The target is a putative addiction module toxin from an unclassified Wolbachia.

Target sequence: MEPKEYKIKFLESVDKKDLPRIPKKERETIKKAIAERLKTDPANRGEALRYGLKGYRRLKVGKCRVVYQINVIQYLVTVVSIKYRKDVYKKKIKSV

Starting nanobody, numbered sequentially along the chain: DVQLVESGGGLVHPGGSLRLSCAASGRTSDLDAVGWFRQAPGKDREFVAAIVWFIDKTYYADSVQGRFTISRDNDKNSVYLQMNSLKPEDTAVYYCAAVEEVDDLSVAGEYDYWGRGTQVTVSS

Here is the predicted structure of the unmutated complex.
């Protein structure tokens, strides 16, 4: 018996605001990676968020941080935020 | 970088109201949340309220629930804290804070950017 696959939905704001801020050549790769990683067992792919953000999870995809929510009854994953992190002047990278 | 400027603090009698404003500038589109913290003399900084940027949800400390309302104006890049039914215990410096990546909205150490603060004094 194969694992249940989830449908992946992106909020309109993600499609219209978040994705356009990502370099065009990376957009399709990132959407594809998100869909592939979350279609099976999405509850174990990212890290659960806490106080105020309970019920949301964050997944790292390359330079992107993806926030999503899972409906286990409807087998639906909703992507609510995609952030593209710039590497310029990262203070925390070299502190050792 | 994000810059935060608070305003609206002052002296008010118990039971009164004040409205704090936080003007945010810079790269505000990268934020996860904006919140308010307060610090009374001799005490640690305490969470008051926060608004989550990408889903427009609000959260409050138990001590202010029902009395304070956080809101935002997307057009002006401003966050507001409406404070009603003020008590002497609400006396503190109030700080606006912002964070790019947050796991716990109530933890001051998770916030990346801070304003200089505005004094709120509730006294008869």
């Amino acid at each position: 018996m194969e694992p249940k696959e989830y449908k992946i939905k992106f909020l309109e704001s993600v499609d219209k605001k978040d994705l356009p801020r990502i370099p065009k050549k990376e957009r399709e790769t990132i959407k594809k990676a998100i869909a592939e990683r979350l279609k099976t067992d999405p509850a174990n792919r990212g890290e659960a968020l806490r106080y105020g953000l309970k019920g949301y999870r964050r997944l790292k995809v390359g330079k992107c941080r993806v926030v999503y929510q899972i409906n286990v009854i409807q087998y639906l994953v909703t992507v609510v935020s995609i952030k593209y992190r710039k590497d310029v002047y990262k203070k925390k990278i070299k502190s050792v | 970088d994000v810059q935060l400027v608070e305003s609206g603090g002052g002296l008010v009698h118990p039971g009164g109201s004040l409205r704090l404003s936080c003007a945010a500038s810079g790269r505000t589109s990268d934020l996860d949340a904006v919140g308010w913290f307060r610090q009374a003399p001799g005490k640690d900084r305490e969470f008051v309220a926060a608004i989550v940027w990408f889903i427009d949800k609000t959260y409050y400390a138990d001590s202010v629930q029902g009395r304070f309302t956080i809101s935002r104006d997307n057009d002006k890049n401003s966050v507001y804290l409406q404070m009603n039914s003020l008590k002497p215990e609400d006396t503190a410096v109030y700080y606006c804070a912002a964070v790019e990546e947050v796991d716990d909205l109530s933890v001051a150490g998770e916030y990346d950017y801070w304003g200089r603060g505005t004094q709120v004094t509730v006294s008869s």

All structures and binding effects here are computed estimates, and none has been tested experimentally.

## Step 1: Positions 59 and 105

The binder takes Tyr59→Ser in CDR2 and Leu105→Glu in CDR3. Both original side chains rest against target Gly52, and the tyrosine also hydrogen-bonds to its backbone. Predicted affinity for this variant goes down, so the starting design remains the baseline. The variant cannot be placed reliably, but shortening one side chain and charging the other probably leaves the glycine poorly covered.

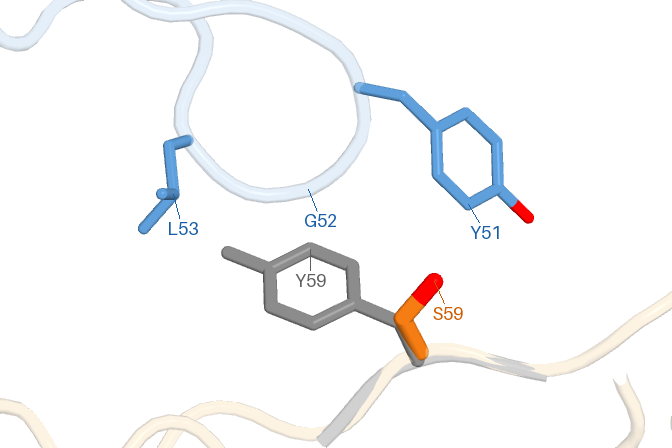
Tyr59→Ser, overlaid on the baseline pose near target Tyr51, Gly52 and Leu53, with the old side chain gray, the new one orange and target residues blue. Here and below, any dashes link polar atoms that lie close in one sampled model; a bond that most other predictions lack is treated as absent in the text.

## Step 2: Positions 58 and 101

Thr58→Pro changes a CDR2 residue with no consistent target contact, while Glu101→Asp shortens a CDR3 acid that pairs with target Arg58 and Arg85. In the model, the pair makes the binder less sticky toward the target. No dependable complex emerges. Proline could distort the CDR2 backbone, but this step cannot separate the two substitutions.

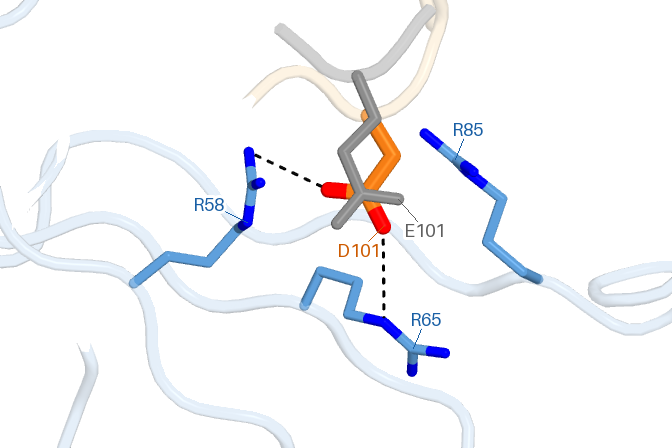
Glu101→Asp with target Arg58, Arg65 and Arg85.

## Step 3: Positions 102 and 106

Val102→Asp and Ser106→Val both lie in CDR3. Val102 hydrogen-bonds through its backbone to target Arg58, and Ser106 leans on target Tyr51. With these on the binder, computed binding is down against the baseline. The binding geometry is uncertain. An aspartate could still offer the backbone bond, so any cost at 102 more likely comes from its side chain.

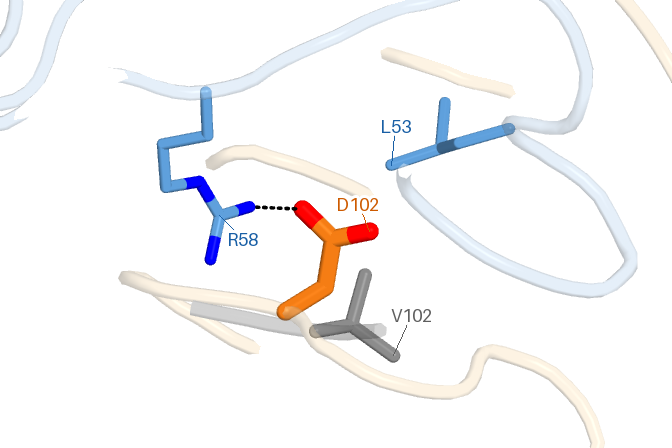
Val102→Asp beside target Leu53 and Arg58.

## Step 4: Positions 52 and 102

Val102→Asp, at the backbone contact with target Arg58, now comes with Val52→Phe in CDR2, where the valine touches target Leu53. When both enter the baseline, predicted binding declines. Again there is no trustworthy pose. Two losses sharing Asp102 suggest that charge is unwelcome there, though Phe52 may also be too bulky.

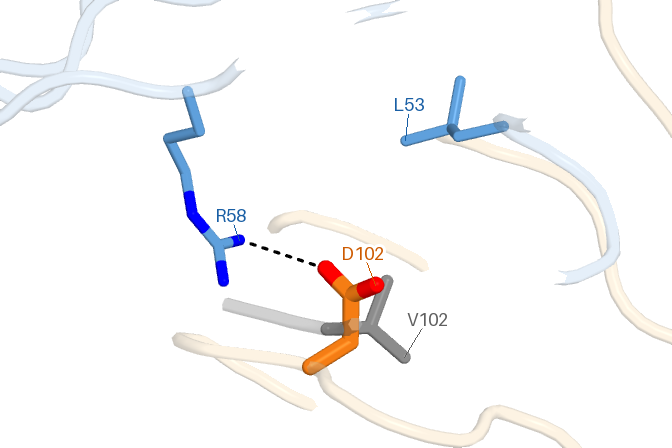
Val102→Asp in this second pairing, with target Leu53 and Arg58.

## Step 5: Positions 101 and 103

Glu101→Asp is combined with Asp103→Phe in CDR3. Both original acids form salt bridges with target Arg58. Glu101 also reaches target Arg85, and Asp103 shares a main-chain hydrogen bond with target Arg50. The affinity estimate improves on the baseline, and both substitutions carry forward.

Phe103 keeps the main-chain bond and lies against target Glu47, Leu49, Arg50 and Arg58, while Asp101 bridges target Arg58 and Arg65. Nearby, binder Asp32 switches from target Arg58 to Arg65, binder Tyr59 and Val102 meet target Leu53, and binder Leu105 leaves target Gly52. The leucine and the aliphatic stems of the charged residues probably make a good seat for a ring, although the gain belongs to the pair.

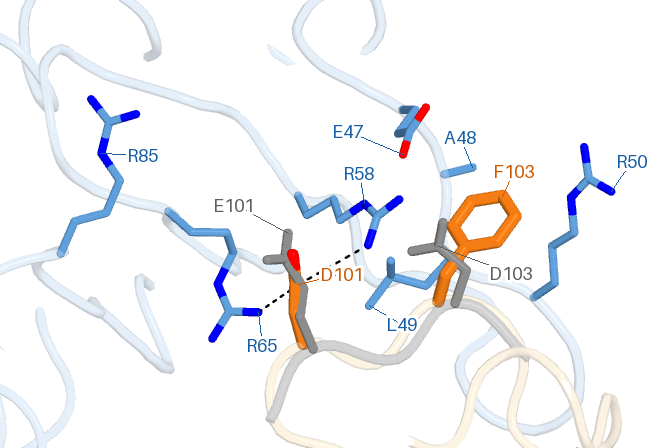
Asp103→Phe and Glu101→Asp among target Glu47, Leu49, Arg50, Arg58, Arg65 and Arg85.

## Step 6: Positions 103 and 104

Phe103→Leu replaces that ring, and Asp104→Asn neutralizes a CDR3 acid lying against target Arg50. Predicted affinity for the variant falls. Leu103 retains the main-chain bond and most of its neighbors but no longer packs against target Arg50. Asn104 still touches that arginine, and binder Asp101 gains a backbone hydrogen bond to target Lys92. Reduced packing and the loss of a charge beside Arg50 are both plausible costs.

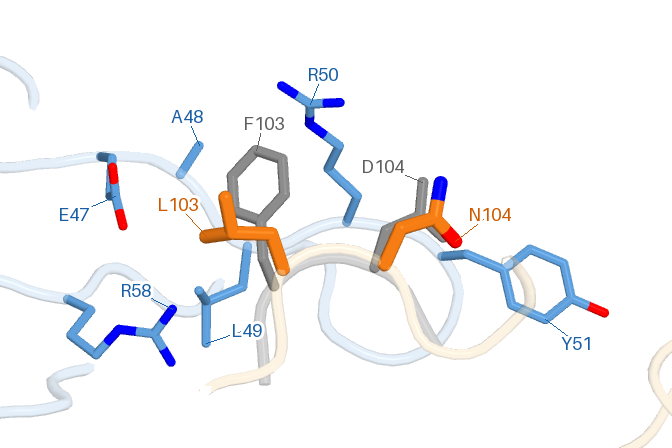
Phe103→Leu and Asp104→Asn with target Glu47, Leu49, Arg50, Tyr51 and Arg58.

## Step 7: Positions 101 and 106

Asp101→Asn removes the charge paired with target Arg58 and Arg65, and Ser106→Arg lengthens a side chain touching target Tyr51. As modeled, these leave the binder less sticky. Asn101 hydrogen-bonds to both arginines and Arg106 stays on the tyrosine, but binder Ile55 loses target Val80, and binder Glu100 loses its backbone bond to target Lys83. A neutral amide is probably a weaker partner for the arginines than a carboxylate.

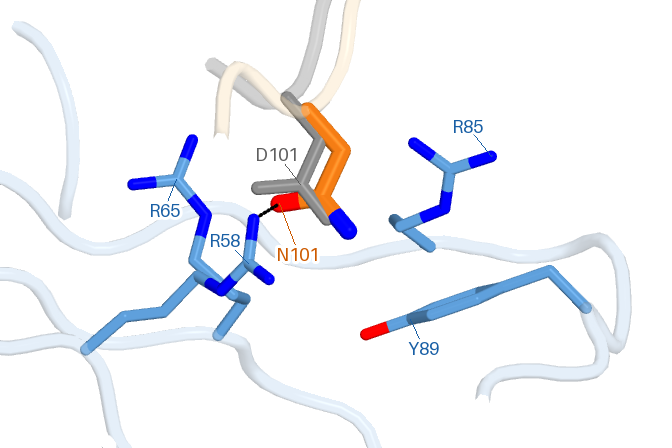
Asp101→Asn with target Arg58, Arg65, Arg85 and Tyr89.

## Step 8: Positions 27 and 55

Arg27→Tyr alters a CDR1 residue without a stable target contact. Ile55→Lys alters a CDR2 residue nestled against target Tyr56 and Val80. Computed binding is sharply down against the baseline, and the complex has no convincing arrangement. Putting a charge on that hydrophobic patch is the likelier cause.

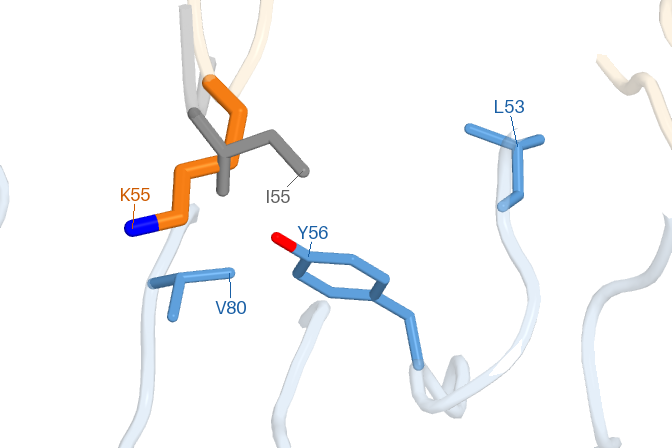
Ile55→Lys near target Leu53, Tyr56 and Val80.

## Step 9: Positions 103 and 106

Phe103→Trp enlarges the ring seated on target Glu47, Leu49, Arg50 and Arg58, while Ser106→Asn changes a contact with target Tyr51. When these enter the baseline, predicted binding declines steeply. With no reliable pose, one can only suggest that the indole is too large for the site, and Asn106 may contribute too.

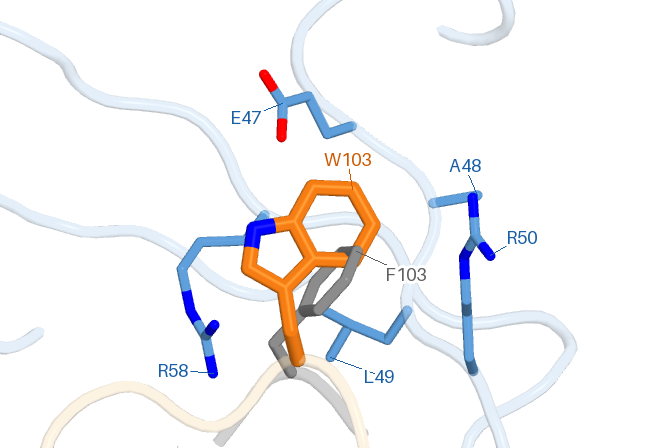
Phe103→Trp with target Glu47, Leu49, Arg50 and Arg58.

## Step 10: Positions 101 and 103

Asp101→Glu restores the longer acid where aspartate bridges target Arg58 and Arg65. Phe103→Gln puts an amide in place of the ring beside target Leu49. The affinity estimate shows a decline from the baseline.

Glu101 now pairs with target Arg65 and Arg85. Gln103 keeps the main-chain bond and hydrogen-bonds to target Glu47, but the ring's packing is gone. Binder Asp32 returns from target Arg65 to Arg58, and binder Tyr59 and Val102 release target Leu53. Much of step 5 is thus undone, and the new hydrogen bond apparently cannot compensate.

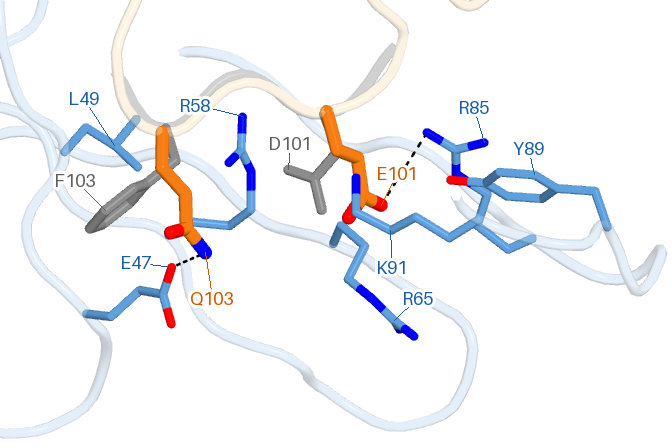
Phe103→Gln and Asp101→Glu with target Glu47, Leu49, Arg58, Arg65 and Arg85.

## Step 11: Positions 52 and 99

Val52→Ile adds a carbon against target Leu53, and Val99→Ile does the same at a CDR3 position with no persistent target contact. Predicted affinity goes up, and this variant becomes the baseline. Ile52 still touches target Leu53, Ile99 gains no partner, and binder Val102 loses its contact with that leucine. A snugger fit or better internal packing is possible, but the contacts do not explain the gain.

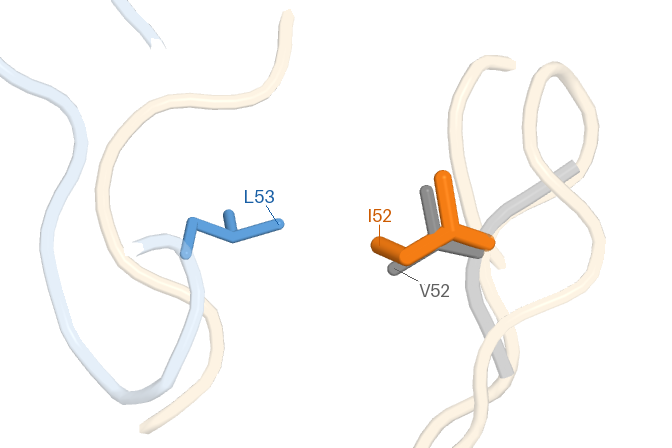
Val52→Ile beside target Leu53.

## Step 12: Positions 31 and 104

Leu31→Trp enlarges a CDR1 residue that only grazes target Lys83, and Asp104→Ala trims the acid lying on target Arg50. In the model, the binder becomes far less sticky.

Trp31 remains marginal, and Ala104 just brushes target Arg50 and Tyr51. Binder framework residues Phe47 and Tyr60 lose target Tyr51, and binder Tyr59 loses target Leu53. New contacts from binder Asp101 to target Arg58 and binder Val102 to target Leu53 seem not to offset this loosened hold on the target loop.

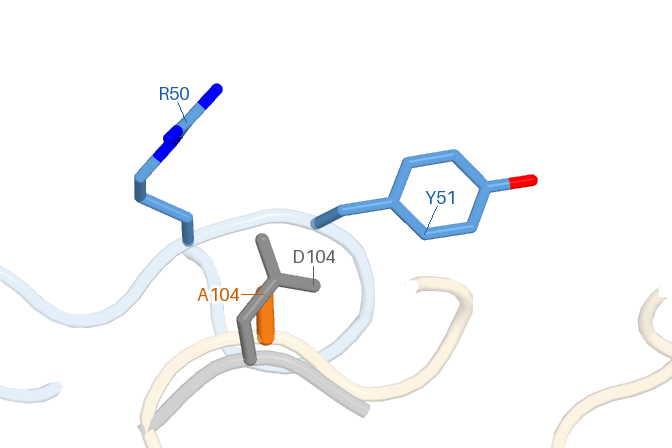
Asp104→Ala with target Arg50 and Tyr51.

## Step 13: Positions 103 and 113

Phe103→Asp puts the original acid back where the ring covers target Glu47, Leu49, Arg50 and Arg58. Tyr113→Gln changes a CDR3 residue with no regular target partner. Computed binding is far down against the baseline, and the binder cannot be confidently positioned. This fits a need for nonpolar packing at 103, though Tyr113 might also support the binder's own loop.

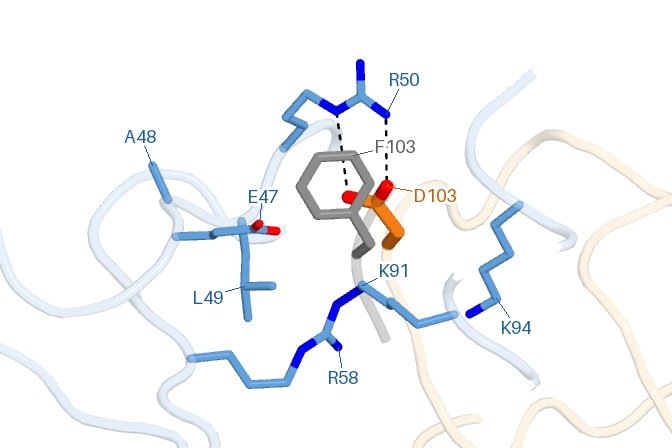
Phe103→Asp with target Glu47, Leu49, Arg50 and Arg58.

## Step 14: Positions 101 and 102

Asp101→Tyr replaces the acid bridging target Arg58 and Arg65, and Val102→Phe enlarges the residue whose backbone bonds to that same Arg58. When both are introduced, predicted binding drops steeply. No credible pose results. Lost salt bridges and crowding from adjacent rings are reasonable suspects.

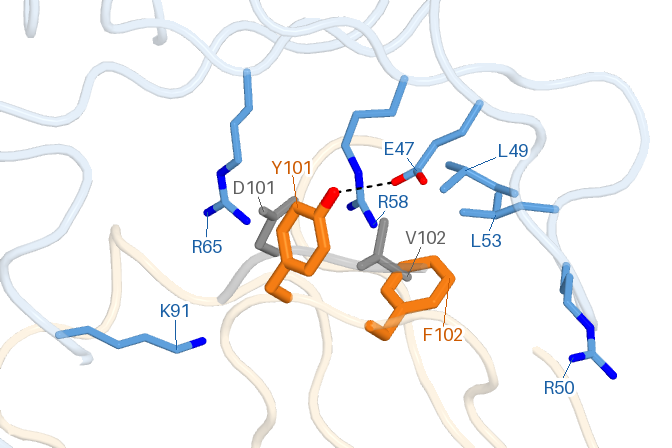
Asp101→Tyr and Val102→Phe with target Leu49, Leu53, Arg58 and Arg65.

## Step 15: Positions 101 and 105

Asp101→Gln neutralizes the partner of target Arg58 and Arg65, while Leu105→Tyr replaces a side chain resting on target Tyr51 and Leu53. The affinity estimate shows a large decline from the baseline.

Gln101 touches target Arg65 but makes no salt bridge. Tyr105 contacts target Gly52 and Leu53, hydrogen-bonding to the glycine backbone. Binder Leu31 and Val102 gain contacts, but binder Phe47 and Tyr60 lose target Tyr51, and binder Ile55 loses target Val80. Both the missing charge and the disturbance around Tyr51 may matter.

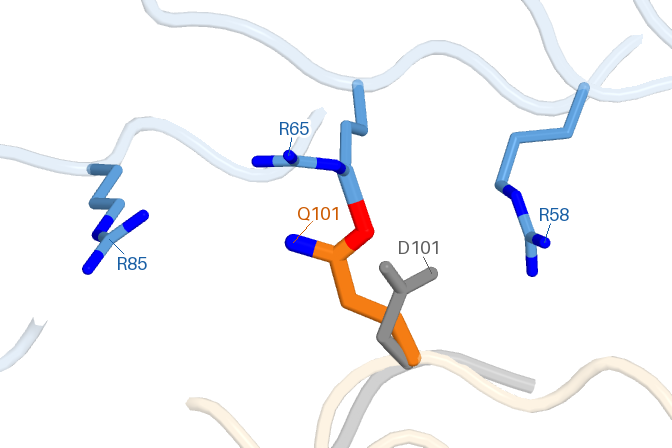
Asp101→Gln with target Arg58, Arg65 and Arg85.

## Step 16: Positions 53 and 58

Trp53→Leu and Thr58→Ala shrink two residues in the binder's CDR2, neither in steady contact with the target. As modeled, they make the binder stickier, and both are kept. Neither new side chain engages the target, and binder Tyr59 loses its hydrogen bond to target Gly52. The contacts do not account for the improvement, which may reflect a change in how CDR2 settles.

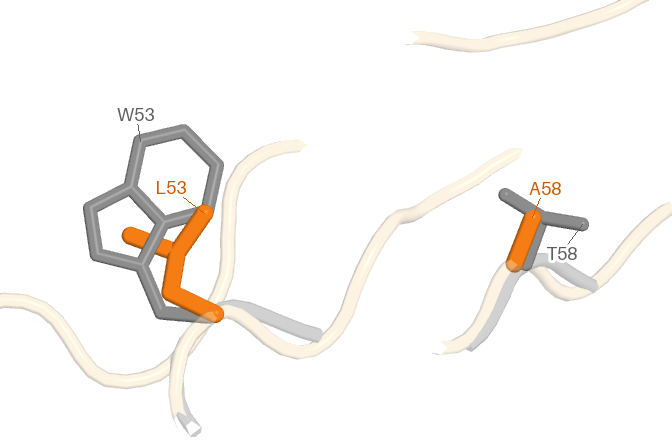
Trp53→Leu and Thr58→Ala, with no target residue close enough to draw.

## The resulting design

The best design comes from step 16 and carries Val52→Ile, Trp53→Leu, Thr58→Ala, Val99→Ile, Glu101→Asp and Asp103→Phe. It is predicted to bind far better than the start, with moderate confidence in the modeled interface.

Final sequence: DVQLVESGGGLVHPGGSLRLSCAASGRTSDLDAVGWFRQAPGKDREFVAAIILFIDKAYYADSVQGRFTISRDNDKNSVYLQMNSLKPEDTAVYYCAAIEDVFDLSVAGEYDYWGRGTQVTVSS

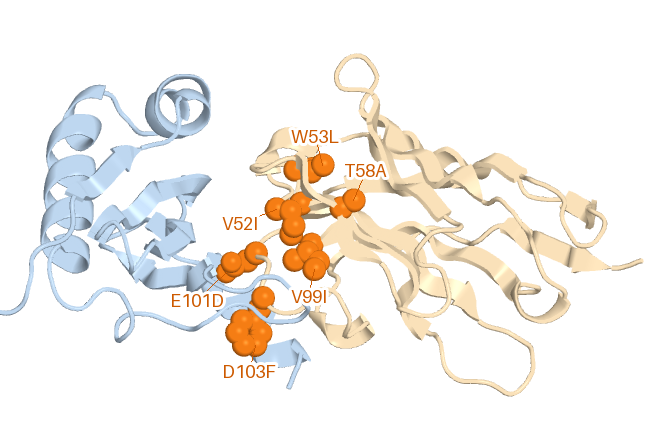
The final complex, with the target pale blue, the binder pale orange and side chains that differ from the start as orange spheres.

## What this target wants

Substitutions came in pairs, so preferences at individual positions are inferences. The predictions favor a short acid at binder position 101, paired with target Arg58 and Arg65, together with phenylalanine at 103, lying on target Leu49, Arg50 and Arg58. Binder Asp30, Asp32 and Asp104 add salt bridges to this basic surface, while backbone hydrogen bonds from 100, 102 and 103 hold CDR3 in place.

They also favor keeping the nonpolar patches covered. Binder Phe47, Ile52, Tyr59 and Leu105, helped by the small Ser106, surround the target's Tyr51–Leu53 loop. Binder Phe54 and Ile55 cover the patch around target Val80. Away from the contacts, the binder's Leu53, Ala58 and Ile99 accompany predicted gains for unclear reasons.

The predictions argue against neutralizing binder positions 101 or 104, charging 55, 102 or 105, replacing Phe103 with a smaller, polar or bulkier residue, and loosening the framework's hold on target Tyr51.